User: The target is a translation elongation factor-like protein from the Terrabacteria group, possibly just one domain of it.

Target sequence: MTEFQVQGIKVGNVEEFRWRFMDALIRLDMSLRVGDKVQIVGPDTDFRQTIRQIRVYHEKVKRGKPGQRVWVPVEEHVRPGDAVVVISRPEEGPRQRLGSA

Starting nanobody, numbered sequentially: QVQLAESGGGLVQAGGSLRLSCAASGRTFRIKFIGWFRQAPGKERDFVAGIKVRGGRKYYADSVKGRFTITRDNYKNTLYLQMDSLKPEDTAVYYCKGISYDEDGGDFDDVWGQGTLVTVSS

Here is the predicted structure of the unmutated complex.
Amino acid sequence: MTEFQVQGIKVGNVEEFRWRFMDALIRLDMSLRVGDKVQIVGPDTDFRQTIRQIRVYHEKVKRGKPGQRVWVPVEEHVRPGDAVVVISRPEEGPRQRLGSA
Amino acid sequence: QVQLAESGGGLVQAGGSLRLSCAASGRTFRIKFIGWFRQAPGKERDFVAGIKVRGGRKYYADSVKGRFTITRDNYKNTLYLQMDSLKPEDTAVYYCKGISYDEDGGDFDDVWGQGTLVTVSS
């Protein structure tokens, strides 16, 4: 079991989960963006998903900011305390490739 | 739009069994998680059991584990709840609910069936 090795940047922790909406309230310490691929991990939780929607209160936003609590639809049951780790983030626009010397 | 219709409720003695059905119609491809909730008189609707459409992973509330079994028939778009070893505290209106979490831009909603009453007598 490799539960102790998490790669990426932890952005927050789950505070609540609602069966009625299949969503989690996440307290953010760092930005979370629509399009991010995250791993949600805890003692009983380990899965990955793409973030497709973020809500602050009832309003959809493209980015959750540090210090905010955000509602995020989740694909599996999550528990309070589970960590949310961004493991990849889509690039904004084209980039030149490294090594073009 | 999705429509959900529950059936199979009734009166049963404690220790007995019932099987609930929930027929889904309309834009059912949007449902990613579907489950059963129940509401006893004067109480909030509580989660009973659910199934993730992709992969079929099942979840149960602790109060029903080992007694209730959720299943889904993909061809009929029908969700079932087999309820065994029923207790008086299982008495409630049972609701079917679908959830989508892939909807961009919109609240996809609080889609419920109309409910089916289960009464468990001692």

Reply: All structures and binding changes here come from computer prediction, not from experiments.

User: What happens with asparagine in place of the nanobody's Asp110, which forms a salt bridge with target Arg20?

Reply: The modelled interface deteriorates. Asn110 finds no lasting contact, and the nanobody's Lys97 stops resting against Arg20. In this pose, the charge pair seems to matter.

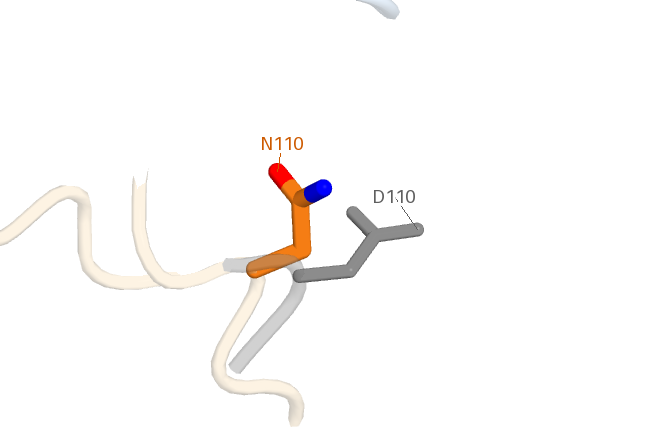
Asparagine (orange) in place of Asp110 (gray), with no target residue (blue in these close-ups) near enough to draw. Here and below, any dashes link polar atoms that lie close in one sampled model; a bond that most other predictions lack is treated as absent in the text.

User: Take glutamate in place of Tyr101, aspartate in place of Gly105 and tyrosine in place of Asp110. Tyr101 lies against target Met22, Pro73 and Glu75, Gly105's backbone hydrogen-bonds to target Lys60, and Asp110 pairs with Arg20.

Reply: This mutant is predicted to bind more weakly. Glu101 pairs with target Arg52 but sits near the like-charged Glu75, Asp105 makes no stable contact, and Tyr110 meets target Phe21. Repulsion and lost contacts may outweigh the gains.

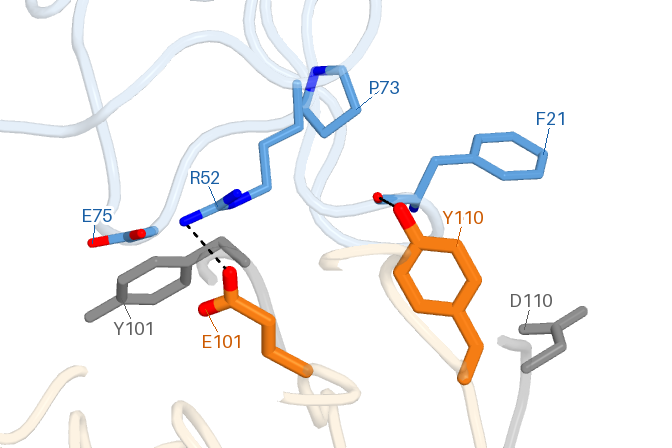
Glutamate at 101 and tyrosine at 110, with target Phe21, Arg52, Pro73 and Glu75.

User: And serine in place of Gly55, a CDR2 residue with no stable target contact?

Reply: It is predicted to weaken binding. Ser55 makes no contact either, and the salt bridge from the nanobody's Lys52 to target Glu76 disappears, perhaps because the loop adjusts.

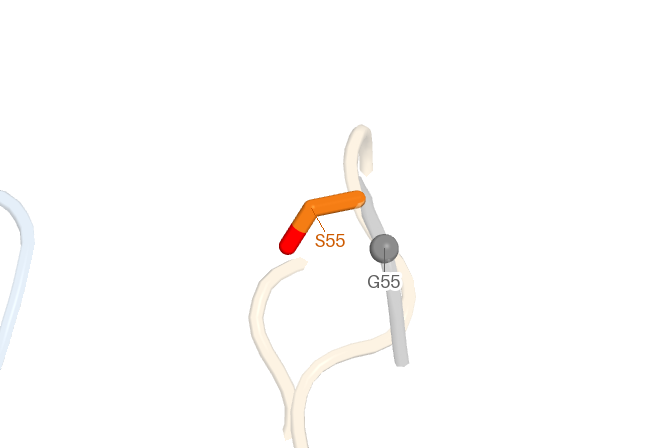
Serine in place of Gly55, with no target residue close enough to show.

User: What about leucine in place of Tyr59, which rests on target Trp19 and His77?

Reply: That is predicted to be severely damaging, and no reliable pose emerges. Leucine probably cannot reproduce the flat ring's packing. The starting design remains the running best.

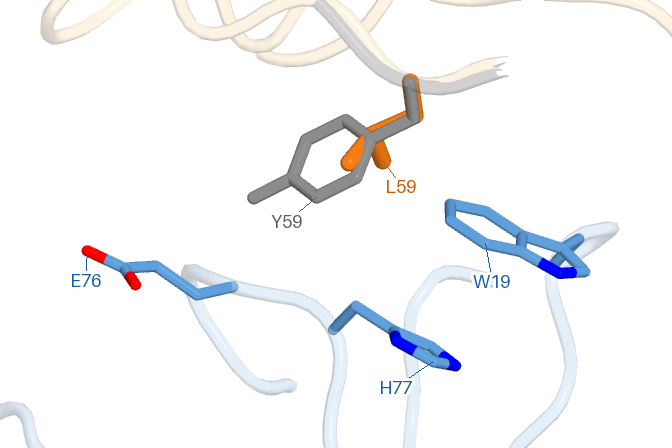
Leucine in place of Tyr59, overlaid on the earlier pose beside target Trp19, Glu76 and His77.

User: Consider alanine in place of Lys52, serine in place of Gly55 and tryptophan in place of Phe108. Only Lys52 has steady contacts, bonding to target Glu76 and the backbone of Glu75.

Reply: The modelled interface improves, making this the running best. The pose shifts: Ala52 touches Glu76, and Ser55 and Tyr59 hydrogen-bond to it. Trp108 lies against target Phe21, Met22 and Pro73 and bonds to Phe21's backbone. Its larger ring plausibly reaches unused surface, but the three replacements cannot be credited separately.

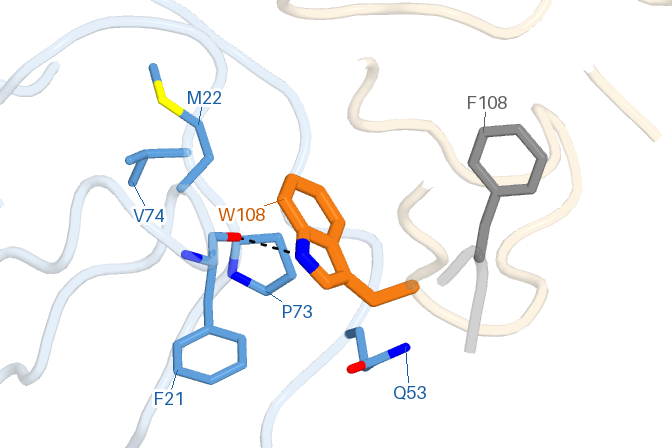
Tryptophan in place of Phe108, with target Phe21, Met22, Gln53, Pro73 and Val74.

User: Now try tyrosine in place of Arg54, asparagine in place of Tyr59 and tryptophan in place of Gly105. Arg54 pairs with target Glu75, Tyr59 contacts Trp19, Glu76 and His77, and Gly105 now has no steady partner.

Reply: This is predicted to destabilize the complex greatly. The pose moves, and neither new aromatic residue engages the target. Asn59 still touches Trp19 and bonds to His77, but probably cannot make up for the lost ring and salt bridge.

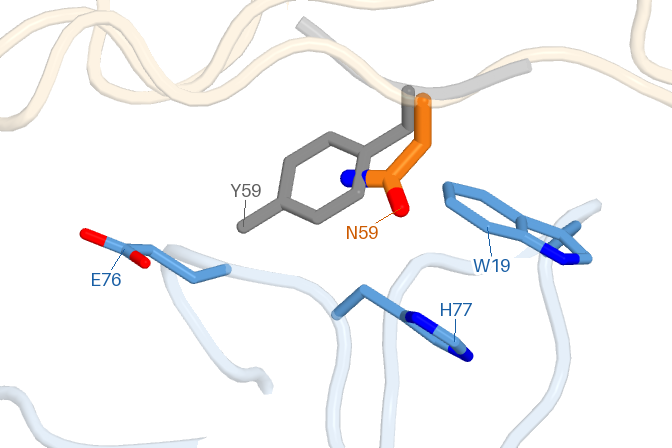
Asparagine in place of Tyr59, with target Trp19, Glu76 and His77.

User: What does asparagine in place of Asp110 do in the running best, where the aspartate only grazes target Arg20?

Reply: Here it is predicted to strengthen binding, and it is kept. Asn110 brushes Arg20 and Phe21, while the nanobody's Lys32 reaches target Glu75 and its Arg54 bonds to target Arg48's backbone. With the salt bridge already gone, removing the charge presumably costs little.

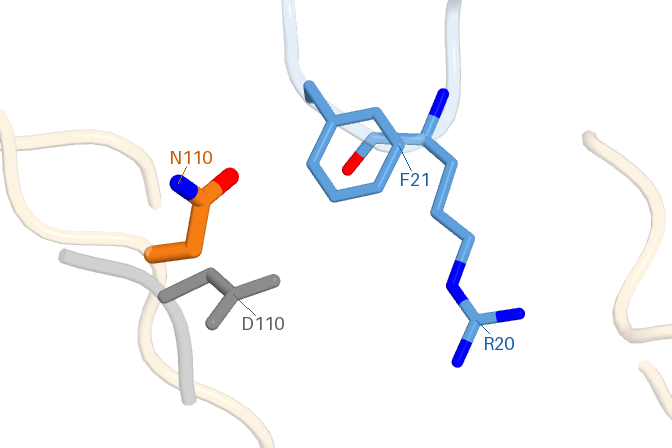
Asparagine in place of Asp110, with target Arg20 and Phe21.

User: How about asparagine in place of Ser55, which hydrogen-bonds to target Glu76?

Reply: The mutant is predicted to bind more weakly. Asn55 keeps that bond, so the contacts do not explain the decline.

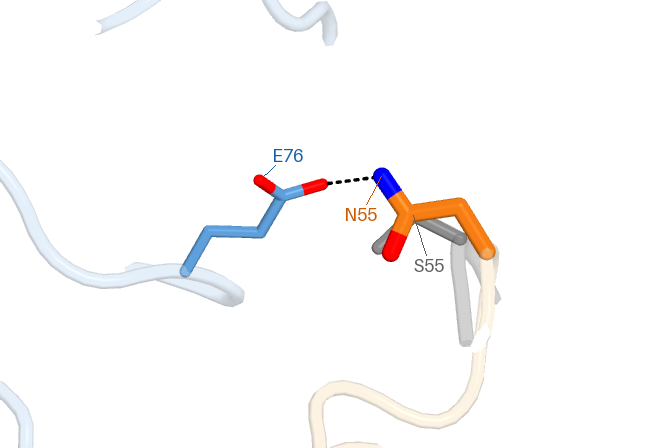
Asparagine in place of Ser55, beside target Glu76.

User: And phenylalanine in place of Ile99, which sits against target Met22 from CDR3?

Reply: The modelled interface improves greatly, giving a new running best. Phe99 also sits against Met22, and an aromatic ring may fit the methionine more snugly. The nanobody's Trp108 gains a bond to Met22's backbone and its Asp107 pairs with target Arg55, although Arg54's salt bridge to target Glu75 is lost.

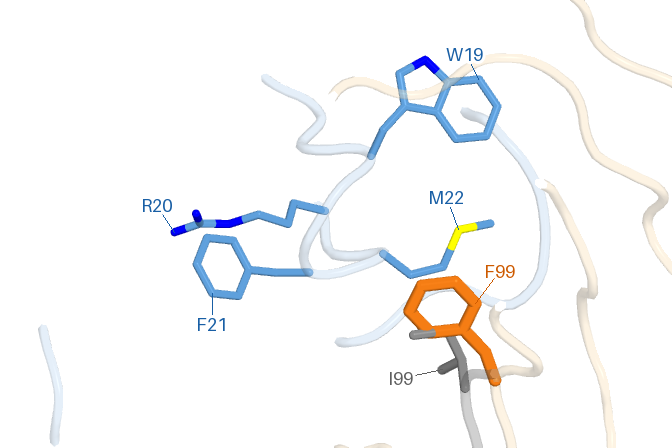
Phenylalanine in place of Ile99, with target Trp19, Arg20, Phe21 and Met22.

User: What of phenylalanine in place of Tyr59, whose ring meets target Trp19 and His77 and whose hydroxyl bonds to Glu76?

Reply: It is predicted to be tolerated, with little change, so Tyr59 stays. Phe59 keeps the packing without the hydrogen bond, suggesting that the ring is what counts.

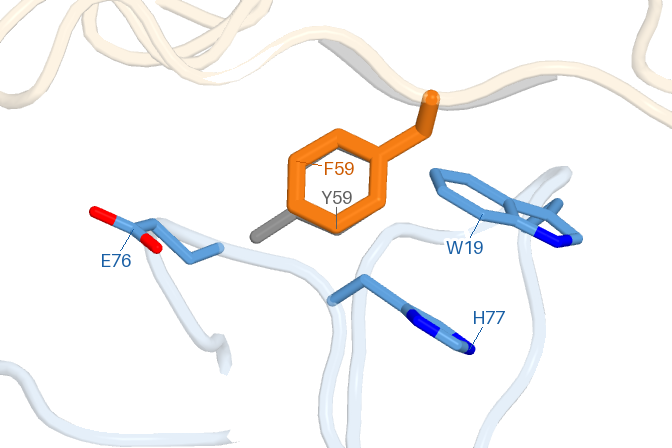
Phenylalanine in place of Tyr59, with target Trp19, Glu76 and His77.

User: Suppose we put aspartate in place of Phe33, the CDR1 residue lying against target Trp19 and Met22.

Reply: That is predicted to weaken binding drastically, leaving no dependable pose. A charge is probably costly against this nonpolar patch, especially near the target's acidic Glu75 and Glu76.

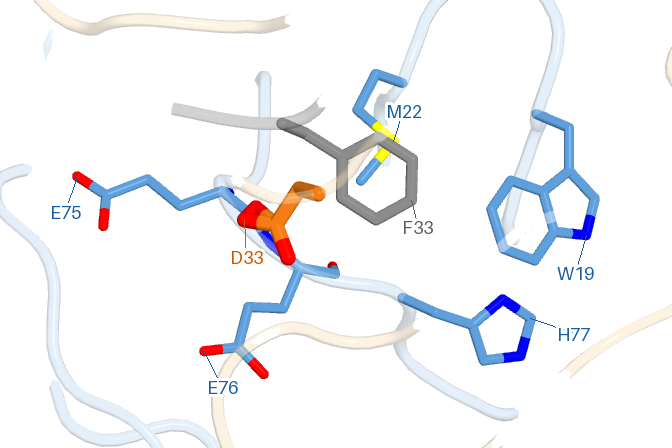
Aspartate in place of Phe33, with target Trp19, Met22, Glu75, Glu76 and His77.

User: And leucine in place of Phe33, at that same patch?

Reply: The modelled interface deteriorates, though less sharply. Leu33 still touches Trp19 and Met22, but likely covers them less fully than a ring.

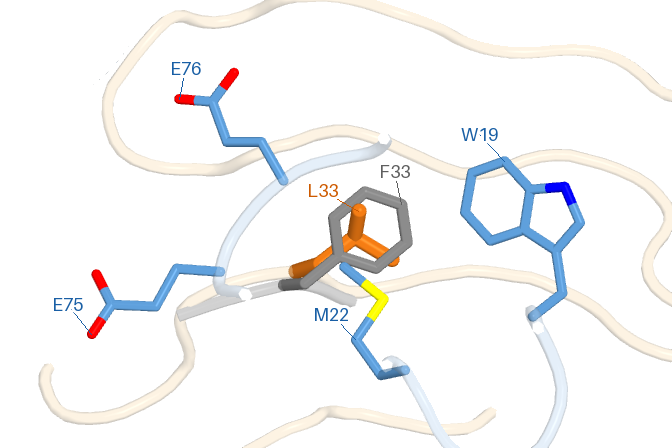
Leucine in place of Phe33, with target Trp19, Met22, Glu75 and Glu76.

User: Then asparagine in place of Phe33?

Reply: It is predicted to destabilize the complex. Asn33 touches Met22 and bonds to target Glu75's backbone but loses Trp19, and the nanobody's Tyr101 lets go of Glu75. A hydrogen bond seems a poor trade for aromatic packing here.

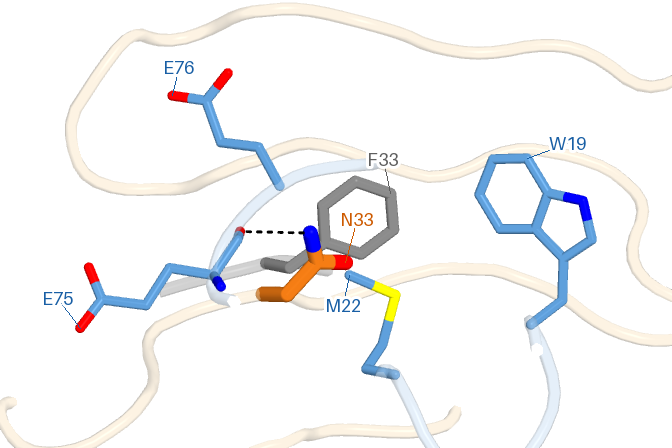
Asparagine in place of Phe33, with target Trp19, Met22, Glu75 and Glu76.

User: Take lysine in place of Arg57, isoleucine in place of Phe99 and arginine in place of Gly106. Arg57 grazes target Asp46 and Glu76, Phe99 rests on Met22, and Gly106 skims target Arg52, Gln53 and Pro73.

Reply: This mutant is predicted to bind far more weakly. Lys57 bonds to target Asp44's backbone, Arg106 makes only glancing contact, and Ile99 stays on Met22. The bonds that Asp107 and Trp108 gained with Phe99 vanish, so reversing that replacement probably explains part of the loss.

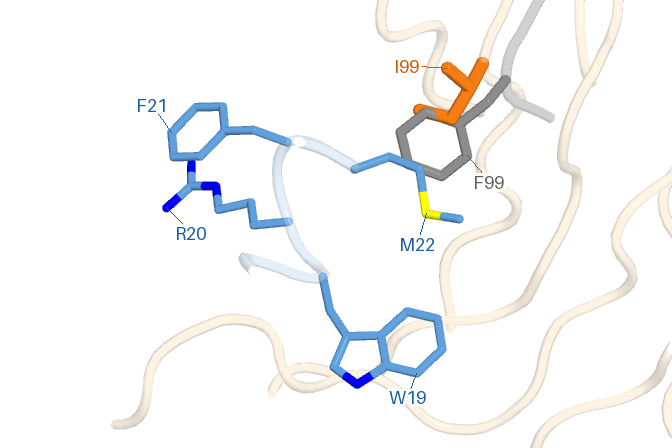
Isoleucine in place of Phe99, with target Trp19, Arg20, Phe21 and Met22.

User: What about just serine in place of Gly106, beside target Arg52, Gln53 and Pro73?

Reply: It is predicted to be roughly neutral and is not kept. Ser106's backbone bonds to Gln53, but Tyr101 loses target Glu75 and Asp107 loses target Arg55, so the changes may cancel.

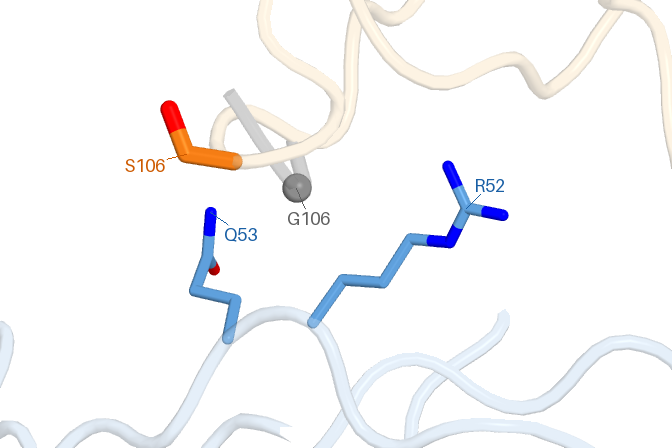
Serine in place of Gly106, with target Arg52 and Gln53.

User: Consider asparagine in place of Lys32, leucine in place of Ser55 and asparagine in place of Tyr101. Lys32 touches target Glu75 near the like-charged Arg52, Ser55 bonds to Glu76, and Tyr101 lies against Arg52 and bonds to Glu75.

Reply: Together they are predicted to be damaging. Both asparagines keep contact with Glu75, but Leu55 cannot hydrogen-bond to Glu76, and Trp108 loses both bonds to the target's backbone. Those losses may outweigh any relief of charge repulsion.

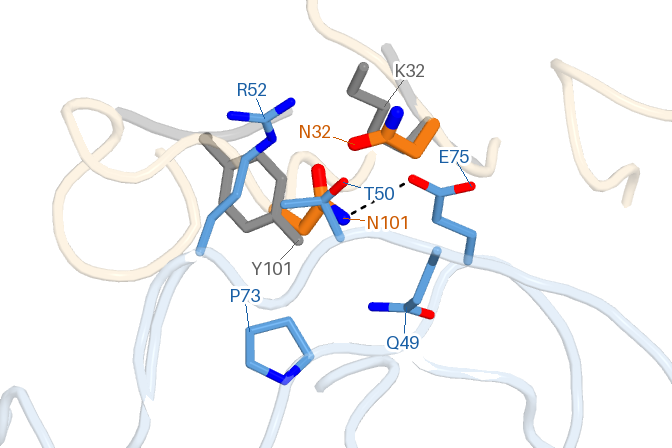
Asparagines at 32 and 101, with target Gln49, Thr50, Arg52, Pro73 and Glu75.

User: And aspartate in place of Phe33, leucine in place of Tyr101 and alanine in place of Gly106? The originals respectively cover target Trp19 and Met22, engage Arg52 and Glu75, and skim Arg52, Gln53 and Pro73.

Reply: The modelled interface deteriorates severely, with no credible pose. Asp33 does this alone, so little can be inferred about the other two.

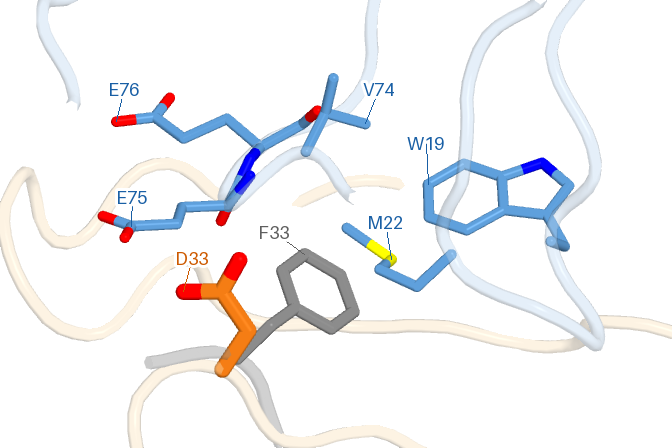
Aspartate in place of Phe33, overlaid on the earlier pose with target Trp19, Met22, Val74, Glu75 and Glu76.

User: Which design is best overall?

Reply: The one carrying Ala52, Ser55, Phe99, Trp108 and Asn110, which is predicted to bind far more tightly than the start.

Its sequence: QVQLAESGGGLVQAGGSLRLSCAASGRTFRIKFIGWFRQAPGKERDFVAGIAVRSGRKYYADSVKGRFTITRDNYKNTLYLQMDSLKPEDTAVYYCKGFSYDEDGGDWDNVWGQGTLVTVSS

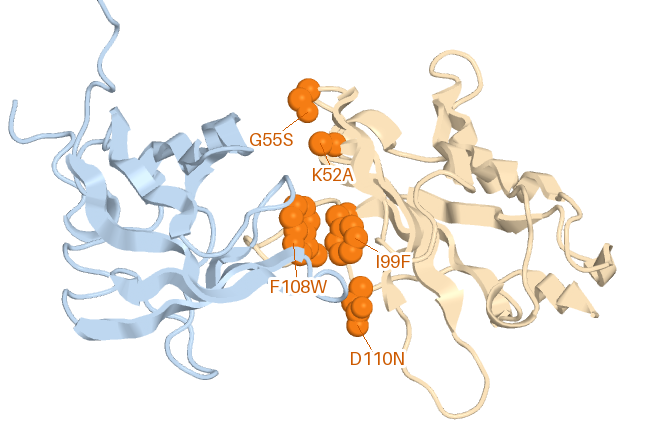
The final complex, with the target pale blue, the nanobody pale orange and the changed side chains as orange spheres.

User: What does this target want from a binder?

Reply: The predictions favor aromatic rings around target Trp19 and Met22: phenylalanine at nanobody positions 33 and 99, and tyrosine or phenylalanine at 59. Framework Phe37 and Phe47 also meet Trp19, and Trp108 adds packing and backbone bonds, though none of these three is tested alone.

Polar contacts border that core. The nanobody's Ser55 bonds to target Glu76, its Tyr101 to Glu75, and its Asp107 pairs with target Arg55 and Lys60. Serine at 55 and asparagine at 110 depend on context: each is unfavorable alone in the starting design, yet both belong to the best one.

The predictions argue against shrinking the rings at 33, 59 or 99, enlarging Ser55 and, especially, placing a negative charge at 33.